Side-chain replacements in an antibody Fv against toxin ParE1/3/4

The binder covers a largely helical surface of the bacterial toxin ParE1/3/4, where hydrophobic side chains lie among acidic and basic ones. All structures and binding effects described here are computed, not measured.

Target sequence: MSVRGKRVVLRREAVRSIDDAVDHYLQEAGAAVALKFVAALEEAWRHLRDFPSTGALRYGAELTIPGLRFWPLNKFPYLVFYIEREDEVDVLLVLHGSRDIPASLQADA

Starting Fv sequence: VH: EVQLVESGGGLVQPGGSLRLSCAASGFTLSKSYMHWVRQAPGKGLEWVAVVLSDVNNYNYADSVKGRFTISADTSKNTAYLQMNSLRAEDTAVYYCSRRESKTSDHLDYWGQGTLVTVSS VL: DIQMTQSPSSLSASVGDRVTITCRASQDTYTPLAWYQQKPGKAPKLLIYSNSKLQSGVPSRFSGSRSGTDFTLTISSLQPEDFATYYCQQTRLSRLSATFGQGTKVEIK

Backbone model:
């Protein structure tokens, strides 16, 4: 086991999805809540850095995306979709749990 | 007391390389975003790069993508900026600055800067 | 990405004057804005964060406000120590990338 975790890398689409979520919370709840959302993302990045195999595999077979996992954000209704690579954690999207997950992921493929 | 100290600046020819260091004290890098911001002589502030020190998550300004690499070594409490393929327009004072991850959306502490001069 | 257009680029004022500096974002990101003061040969110093909140130790003559994509720094009664260059800055919270305005130099008349 490595004493160092894997670096967490965000795809452009993941960055865009995070921007949309942050804008949502800025508009709906203000800067204090938006900063808490960003803090939840930071907690998720640290968790996935150290424990990338703990995310659930629910959508991978359905969408034919090998290795696709997701990790729920603490206290926010968002899921982090990612693939564990040899040297990195490849974050594809961050989506609200009520979204059409298959449609959102297939639009990126 | 939070303190940031930049080093590694100097005179370099176009096409050359330099590595800047930002030694931090008074806080632990592992829970902070570290930024590099530069200022050409007589000009305004230009953001260069950011890293989330304990996750190695990073971003760059378009003007430096592919030439500059930001990194952090949490065991040395130090952030770095590797600058390759330097150009005259990279001449500037380079500041490192901190964003505390929990409570702030802005750069609350700044070093005093290190001068990089790119000249023939 | 976001461009910040700061105006004026310079102004001359007397001690006691009310000074207003404006920063306009190229698009509404709902992201909070910060203001910095920089004196010659010194690093920038944070004045205002989250649009209108004063950093510790900043005099109450400084204030910030927002209307849509227009952000304003006001110095209600200019003091000798306020002659400096002022910068606005937005952070894209999702990636913490920063964008600065080009600066406003406040000079003694």
């Amino acid at each position: 086991m490595s004493v160092r975790g894997k670096r967490v890398v965000l795809r452009r689409e993941a960055v865009r999805s995070i921007d949309d979520a942050v804008d949502h919370y800025l508009q709906e709840a203000g800067a204090a809540v938006a900063l808490k959302f960003v803090a939840a993302l930071e907690e998720a990045w640290r968790h996935l850095r150290d424990f990338p195999s703990t995310g659930a595999l629910r959508y991978g077979a359905e969408l034919t995306i090998p290795g696709l996992r997701f990790w729920p954000l603490n206290k926010f209704p968002y899921l982090v979709f990612y693939i564990e690579r040899e040297d990195e954690v490849d974050v594809l999207l961050v989506l609200h749990g009520s979204r059409d997950i298959p449609a959102s992921l297939q639009a990126d493929a | 007391e939070v303190q940031l100290v930049e080093s590694g600046g100097g005179l370099v020819q176009p096409g050359g390389s330099l590595r800047l260091s930002c030694a931090a004290s008074g806080f632990t890098l592992s829970k902070s975003y570290m930024h590099w911001v530069r200022q050409a002589p007589g000009k305004g502030l230009e953001w260069v790069a950011v890293v989330l020190s304990d996750v190695n998550n990073y971003n760059y300004a378009d003007s430096v993508k592919g030439r500059f690499t930001i990194s952090a070594d949490t065991s040395k409490n130090t952030a770095y900026l590797q600058m390759n393929s330097l150009r005259a327009e990279d001449t500037a004072v380079y500041y490192c600055s901190r964003r505390e991850s929990k409570t702030s959306d802005h750069l609350d502490y700044w070093g005093q800067g290190t001068l990089v001069t790119v000249s023939s | 990405d976001i461009q910040m257009t700061q105006s004026p680029s310079s102004l001359s004022a007397s001690v006691g004057d009310r000074v207003t500096i404006t920063c306009r974002a190229s698009q509404d990101t709902y992201t909070p804005l910060a203001w910095y003061q920089q004196k010659p040969g010194k690093a920038p110093k944070l004045l205002i964060y989250s649009n209108s909140k004063l950093q510790s130790g900043v005099p109450s003559r400084f204030s910030g406000s927002r209307s849509g994509t227009d952000f304003t720094l006001t110095i209600s009664s200019l003091q000798p120590e306020d002659f400096a260059t002022y910068y606005c800055q937005q952070t894209r919270l999702s990636r913490l990338s920063a964008t600065f305005g080009q600066g406003t130099k406040v000079e003694i008349k």

Numbering is sequential along each chain. Binder residues are marked heavy or light; all others are the target's. Initially, heavy CDR-H1 and CDR-H2 meet target Glu42, Trp45, Arg46 and Arg49, while light CDR-L1 and CDR-L3 cover the helical stretch from target Val15 to Gln27 and reach Leu35. Each variant is made from, and compared with, the best design so far, called the reference.

(1) In the heavy D54W variant, predicted recognition of the target is poorer than in the reference. Heavy Asp54, in CDR-H2, forms salt bridges with target Arg46 and Arg49 and a backbone hydrogen bond to Arg49. With tryptophan, the complex cannot be placed reliably, probably because a bulky neutral ring cannot compensate for the lost charge pairing.

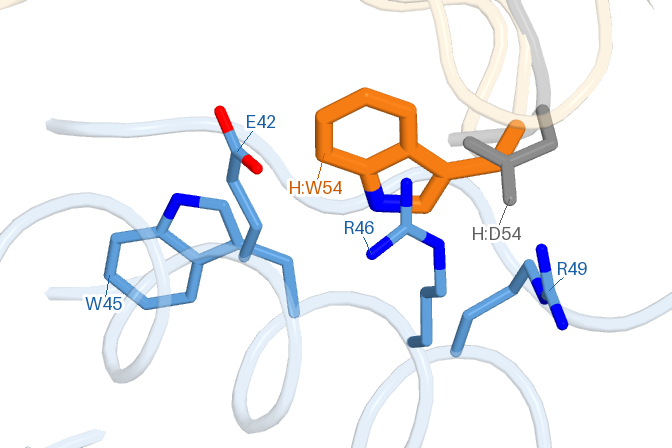
Heavy D54W overlaid on the earlier pose near target Glu42, Trp45, Arg46 and Arg49, with the old side chain gray, the new one orange and target residues blue. Only one of the repeated predictions is pictured each time, with dashes for its possible hydrogen bonds; the description keeps to bonds found in a majority of the models.

(2) All told, the heavy S30G variant is predicted to bind more weakly. Heavy Ser30, in CDR-H1, has no persistent target contact, yet the variant's binding geometry is uncertain. The contacts do not explain this; glycine may loosen the loop.

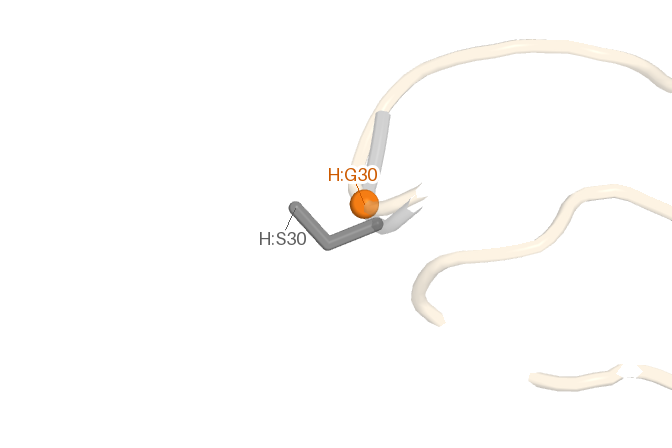
Heavy S30G, with no target residue close enough to be drawn.

(3) Light L93E weakens predicted binding. Light Leu93, in CDR-L3, rests against target Val22 and Leu35, whereas the glutamate variant has no dependable binding arrangement. A carboxylate is likely costly to bury against these hydrocarbon side chains.

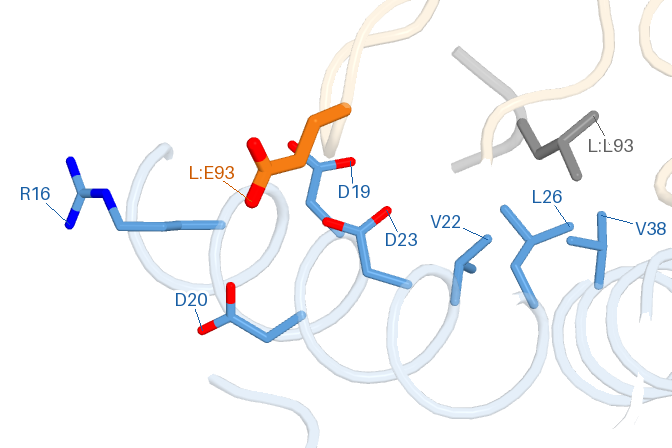
Light L93E overlaid on the earlier pose near target Asp19, Val22, Asp23 and Leu26.

(4) For light P32K, the predicted outcome is a large gain of affinity. Light Pro32, in CDR-L1, only grazes target Leu26 and Ala31, and the lysine makes no lasting contact, but the binder shifts on the target. Light Arg95 leaves target Val15 for a salt bridge with Glu42, heavy Asp62 pairs with target Arg12, and heavy Asn59 meets Val15. Light Ser94 loses its packing against target Asp19. The benefit thus appears indirect, perhaps from freeing the loop of proline's constraint. This variant becomes the reference.

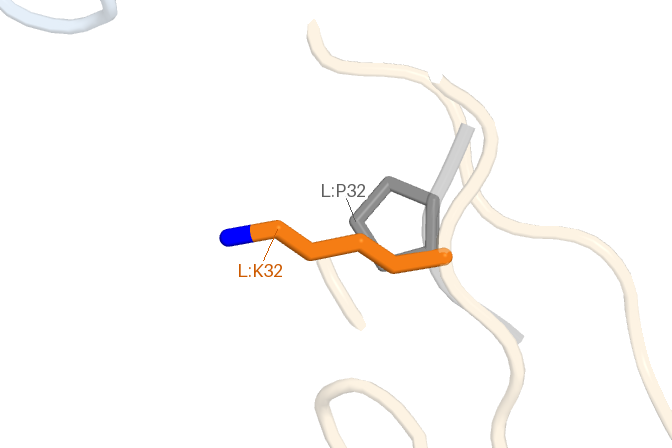
Light P32K, with the old binder overlaid on the new pose and no target residue close enough to be drawn.

(5) The light R95W form is expected to grip the target much less tightly. Tryptophan removes the salt bridge between light Arg95, in CDR-L3, and target Glu42, and no well-defined complex emerges. The charge pair may help hold the shifted binder in place.

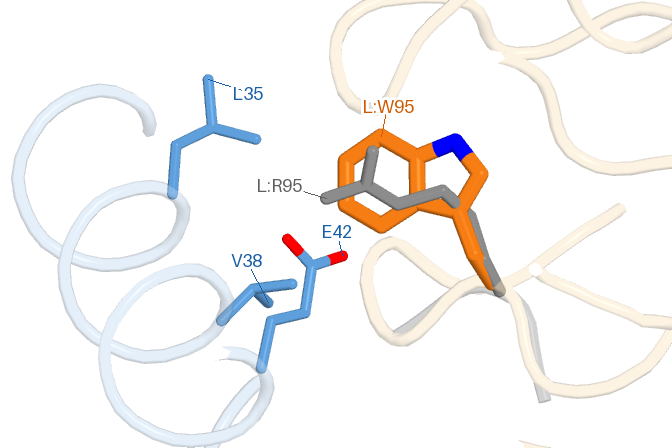
Light R95W with target Leu35, Val38 and Glu42.

(6) Light T31N strengthens modelled binding to the target. Light Thr31, in CDR-L1, has no consistent contact, whereas asparagine lies against target Leu26, and nearby light Thr29 now meets target Asp23. The unbranched start of the new side chain may let the loop settle closer to the helix. The replacement joins light P32K in the reference.

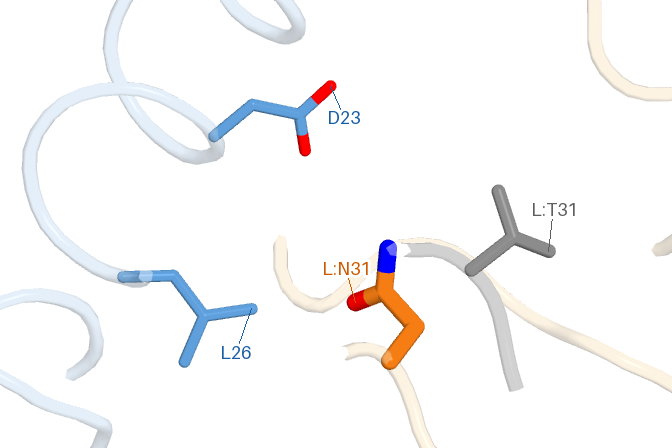
Light T31N with target Asp23 and Leu26.

(7) In the light L93N variant, predicted recognition is far poorer than in the reference. Light Leu93 now leans on target Leu26, and asparagine leaves the binder's placement unresolved. Because asparagine is neutral and similar in size, the likely problem is polarity at a hydrophobic contact.

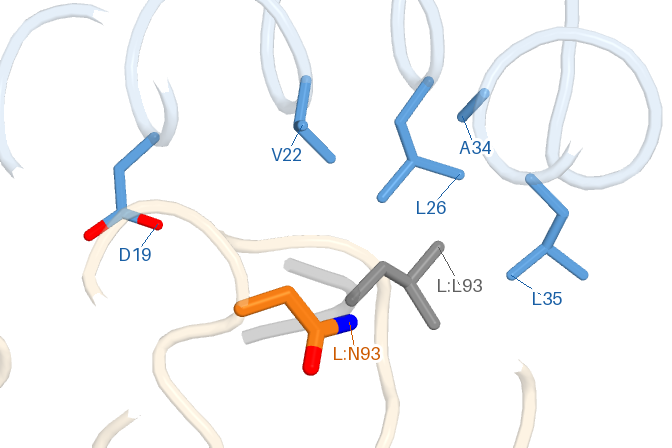
Light L93N overlaid on the earlier pose near target Val22, Leu26, Ala34 and Leu35.

(8) Overall, the light L96D variant is computed to bind much more weakly. Light Leu96, in CDR-L3, nestles against target Leu10, Val15 and Ile18. The aspartate variant yields no trustworthy complex, consistent with exchanging hydrophobic packing for a charge that these side chains cannot satisfy.

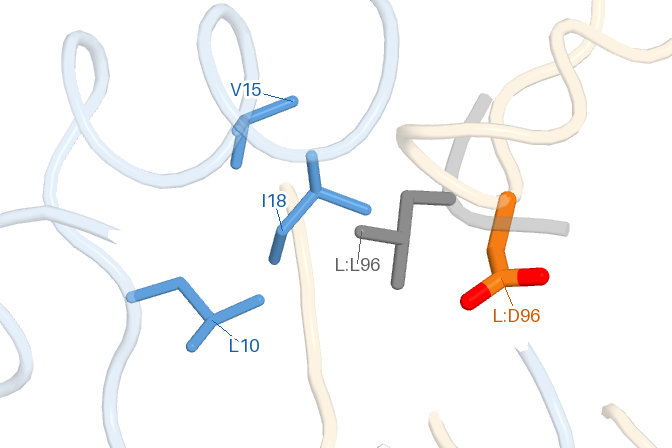
Light L96D overlaid on the earlier pose near target Leu10, Val15 and Ile18.

(9) Heavy D54W, made on the current reference, greatly weakens predicted binding. Heavy Asp54 still pairs with target Arg46 and Arg49, and tryptophan again leaves the docking uncertain. The light-chain replacements evidently do not make this acidic residue dispensable.

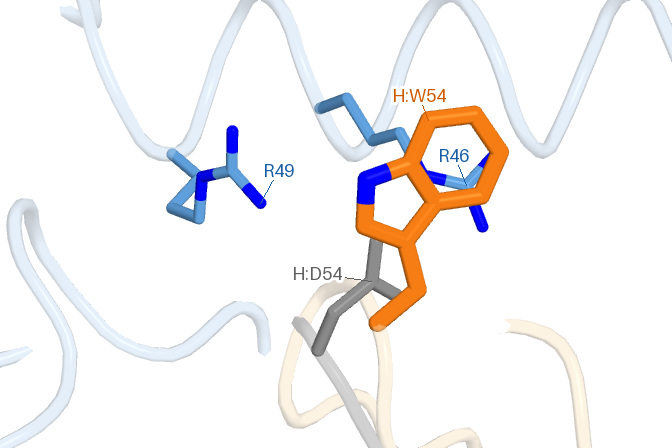
Heavy D54W overlaid on the earlier pose near target Arg46 and Arg49.

(10) For light S94R, the predicted outcome is a large loss of affinity. Light Ser94, in CDR-L3, hydrogen-bonds to target Asp19. Arginine could in principle pair with that aspartate, but the variant finds no settled position on the target. The long side chain may not fit where a small hydroxyl does.

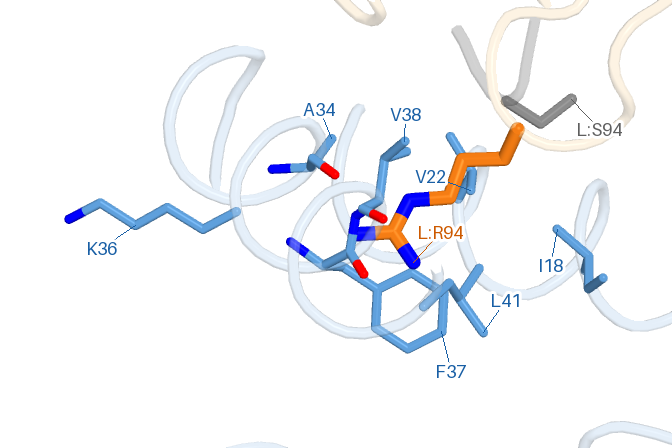
Light S94R overlaid on the earlier pose near target Ile18, Val22, Phe37, Val38 and Leu41.

(11) The heavy K102L form is predicted to hold the target far less tightly. Heavy Lys102, in CDR-H3, merely brushes target Leu35, while leucine packs against Val38 and Ala39. Heavy Leu52, Asn56 and Asn57 also gain contacts, with target Glu42, Val8 and Trp45 respectively. However, the salt bridges from light Arg95 to target Glu42 and from heavy Asp54 to target Arg49 disappear, as does the light Thr29 contact with target Asp23. These losses apparently outweigh the added contacts.

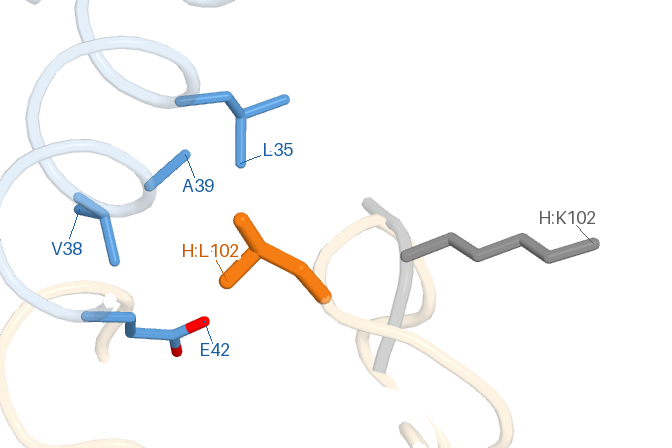
Heavy K102L with target Leu35, Val38, Ala39 and Glu42.

(12) Light L96G sharply weakens modelled binding to the target. Glycine gives up the leucine's contacts with target Leu10, Val15 and Ile18. Light Ser94 moves against target Ile18 and Val22, and light Arg95 abandons its Glu42 salt bridge for target Val15, which heavy Asn59 no longer touches. Since glycine adds no charge, this result and light L96D together suggest that the hydrophobic bulk itself matters.

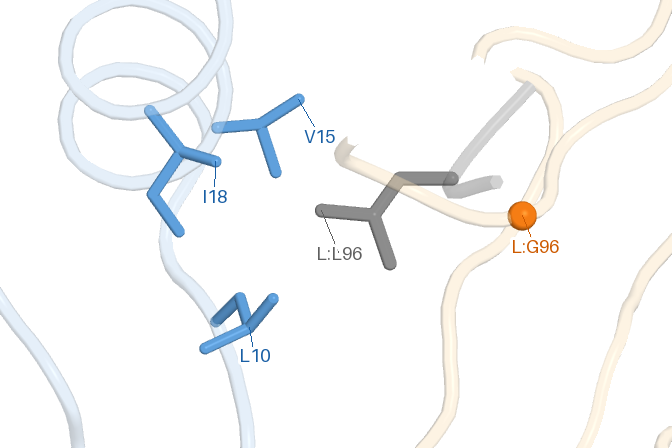
Light L96G with target Leu10, Val15 and Ile18.

(13) In the light R95Y variant, computed recognition falls far below that of the reference. The salt bridge to target Glu42 is removed, and the binding mode becomes doubtful. Tyrosine can donate a hydrogen bond, but this seems a poor substitute for positive charge.

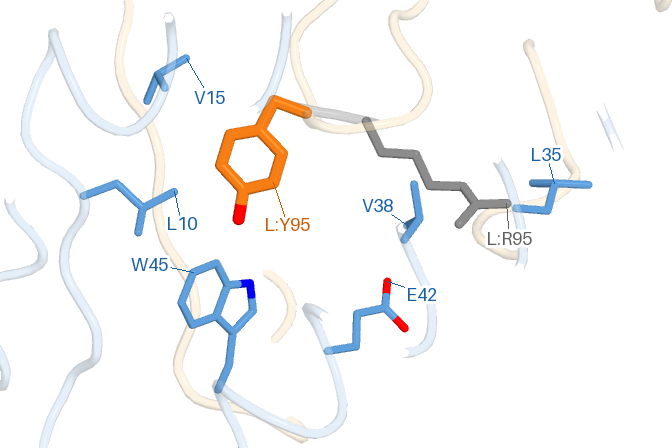
Light R95Y with target Leu35, Val38, Glu42 and Trp45.

(14) All told, the light L93S variant is expected to bind far more weakly. Serine replaces the leucine that contacts target Leu26, and the complex is poorly determined. Charged, amide and small hydroxyl side chains have now all fared worse here, pointing to a need for nonpolar surface.

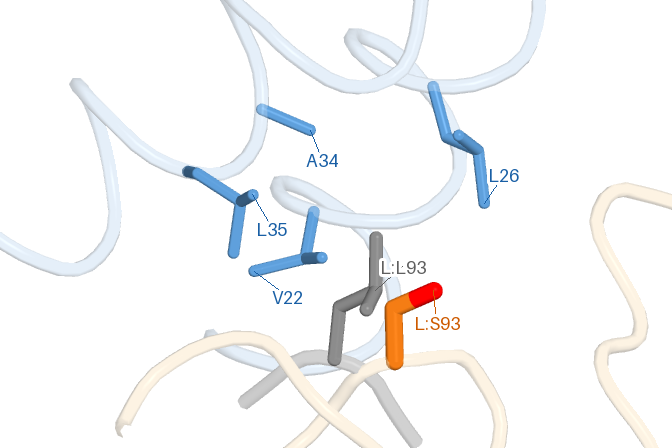
Light L93S overlaid on the earlier pose near target Val22, Leu26, Ala34 and Leu35.

(15) Heavy Y33H greatly weakens predicted binding. Heavy Tyr33, in CDR-H1, both lies against target Glu42 and hydrogen-bonds to it. With histidine, no reliable arrangement is obtained. The shorter ring probably cannot reproduce the reach of the tyrosine hydroxyl.

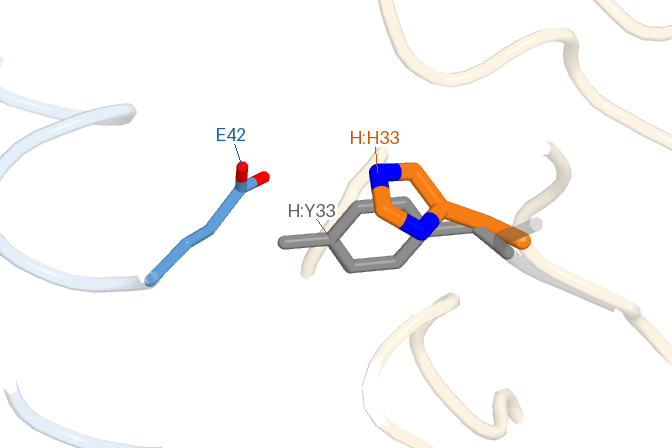
Heavy Y33H overlaid on the earlier pose near target Glu42.

(16) For heavy N57L, the predicted outcome is a large gain of affinity. Heavy Asn57, in CDR-H2, touches target Leu10; leucine keeps that contact and adds Val8 and Trp45, plausibly filling a hydrophobic patch between strand and helix. Heavy Leu52 comes against target Glu42, and heavy Asn56 meets target Val3 and hydrogen-bonds to the Gly5 backbone. The gain comes despite losing the heavy Asn59 contact with target Val15 and the heavy Asp54 salt bridge to target Arg49, so that bridge is not essential by itself. This variant becomes the reference.

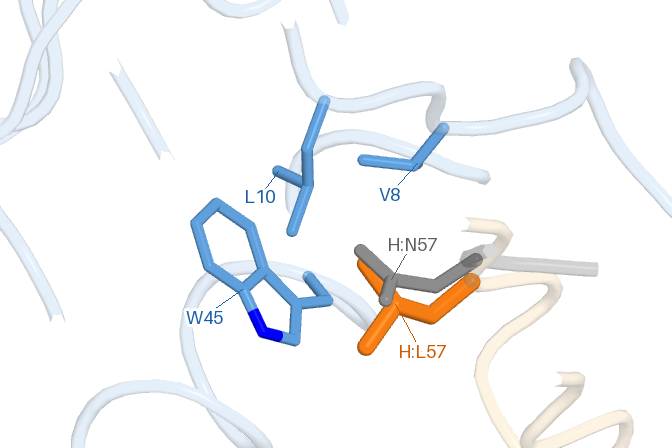
Heavy N57L with target Val8, Leu10 and Trp45.

(17) The light R95W form of this reference is predicted to grip the target less tightly. Tryptophan forfeits the salt bridge to target Glu42 and forms no stable contact of its own. Light Leu93 gains target Val22 and Ala34, but heavy Tyr33 loses its packing against Glu42, heavy Asn56 its packing against target Arg7, and light Asn31 a hydrogen bond to target Asp23. The penalty is milder than in variant 5, possibly because the intervening replacements help anchor the binder.

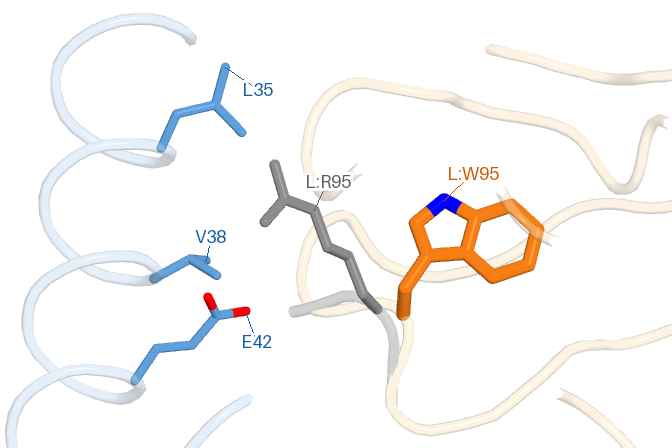
Light R95W with target Leu35, Val38 and Glu42.

The best design overall is variant 16, which carries light P32K/T31N and heavy N57L. Its interface is modelled with confidence, and its predicted binding is far stronger than that of the starting Fv.

Final Fv sequence: VH: EVQLVESGGGLVQPGGSLRLSCAASGFTLSKSYMHWVRQAPGKGLEWVAVVLSDVNLYNYADSVKGRFTISADTSKNTAYLQMNSLRAEDTAVYYCSRRESKTSDHLDYWGQGTLVTVSS VL: DIQMTQSPSSLSASVGDRVTITCRASQDTYNKLAWYQQKPGKAPKLLIYSNSKLQSGVPSRFSGSRSGTDFTLTISSLQPEDFATYYCQQTRLSRLSATFGQGTKVEIK

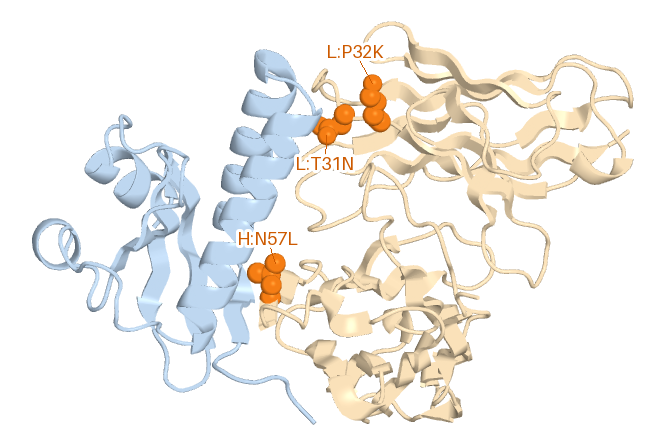
The final complex, with the target pale blue, the binder pale orange and side chains that differ from the start shown as orange spheres.

The predictions favor hydrophobic side chains at heavy 57, against target Val8, Leu10 and Trp45; at light 96, against target Leu10, Val15 and Ile18; and at light 93, against target Leu26, Ala31 and Leu35. Leucine serves at each. Around these, they favor matched polar groups: heavy Asp54 for target Arg46, light Arg95 and heavy Tyr33 for target Glu42, and the small light Ser94 for target Asp19. In CDR-L1, light Asn31 supplies a hydrogen bond to target Asp23, and lysine is preferred to proline at light 32, apparently through its effect on the pose.

The final model also pairs the backbones of heavy Asn56 and Tyr58 with the target strand at Val8 and Leu10, and has salt bridges from light Arg92 to target Asp19 and Asp23 and from heavy Asp62 to target Arg12, although these binder positions were not varied. The predictions disfavor polar or very small residues at light 93 and 96, aromatic rings in place of heavy Asp54 or light Arg95, arginine at light 94, histidine at heavy 33 and glycine at heavy 30. Extra packing is not always a predicted benefit, as leucine at heavy 102 shows.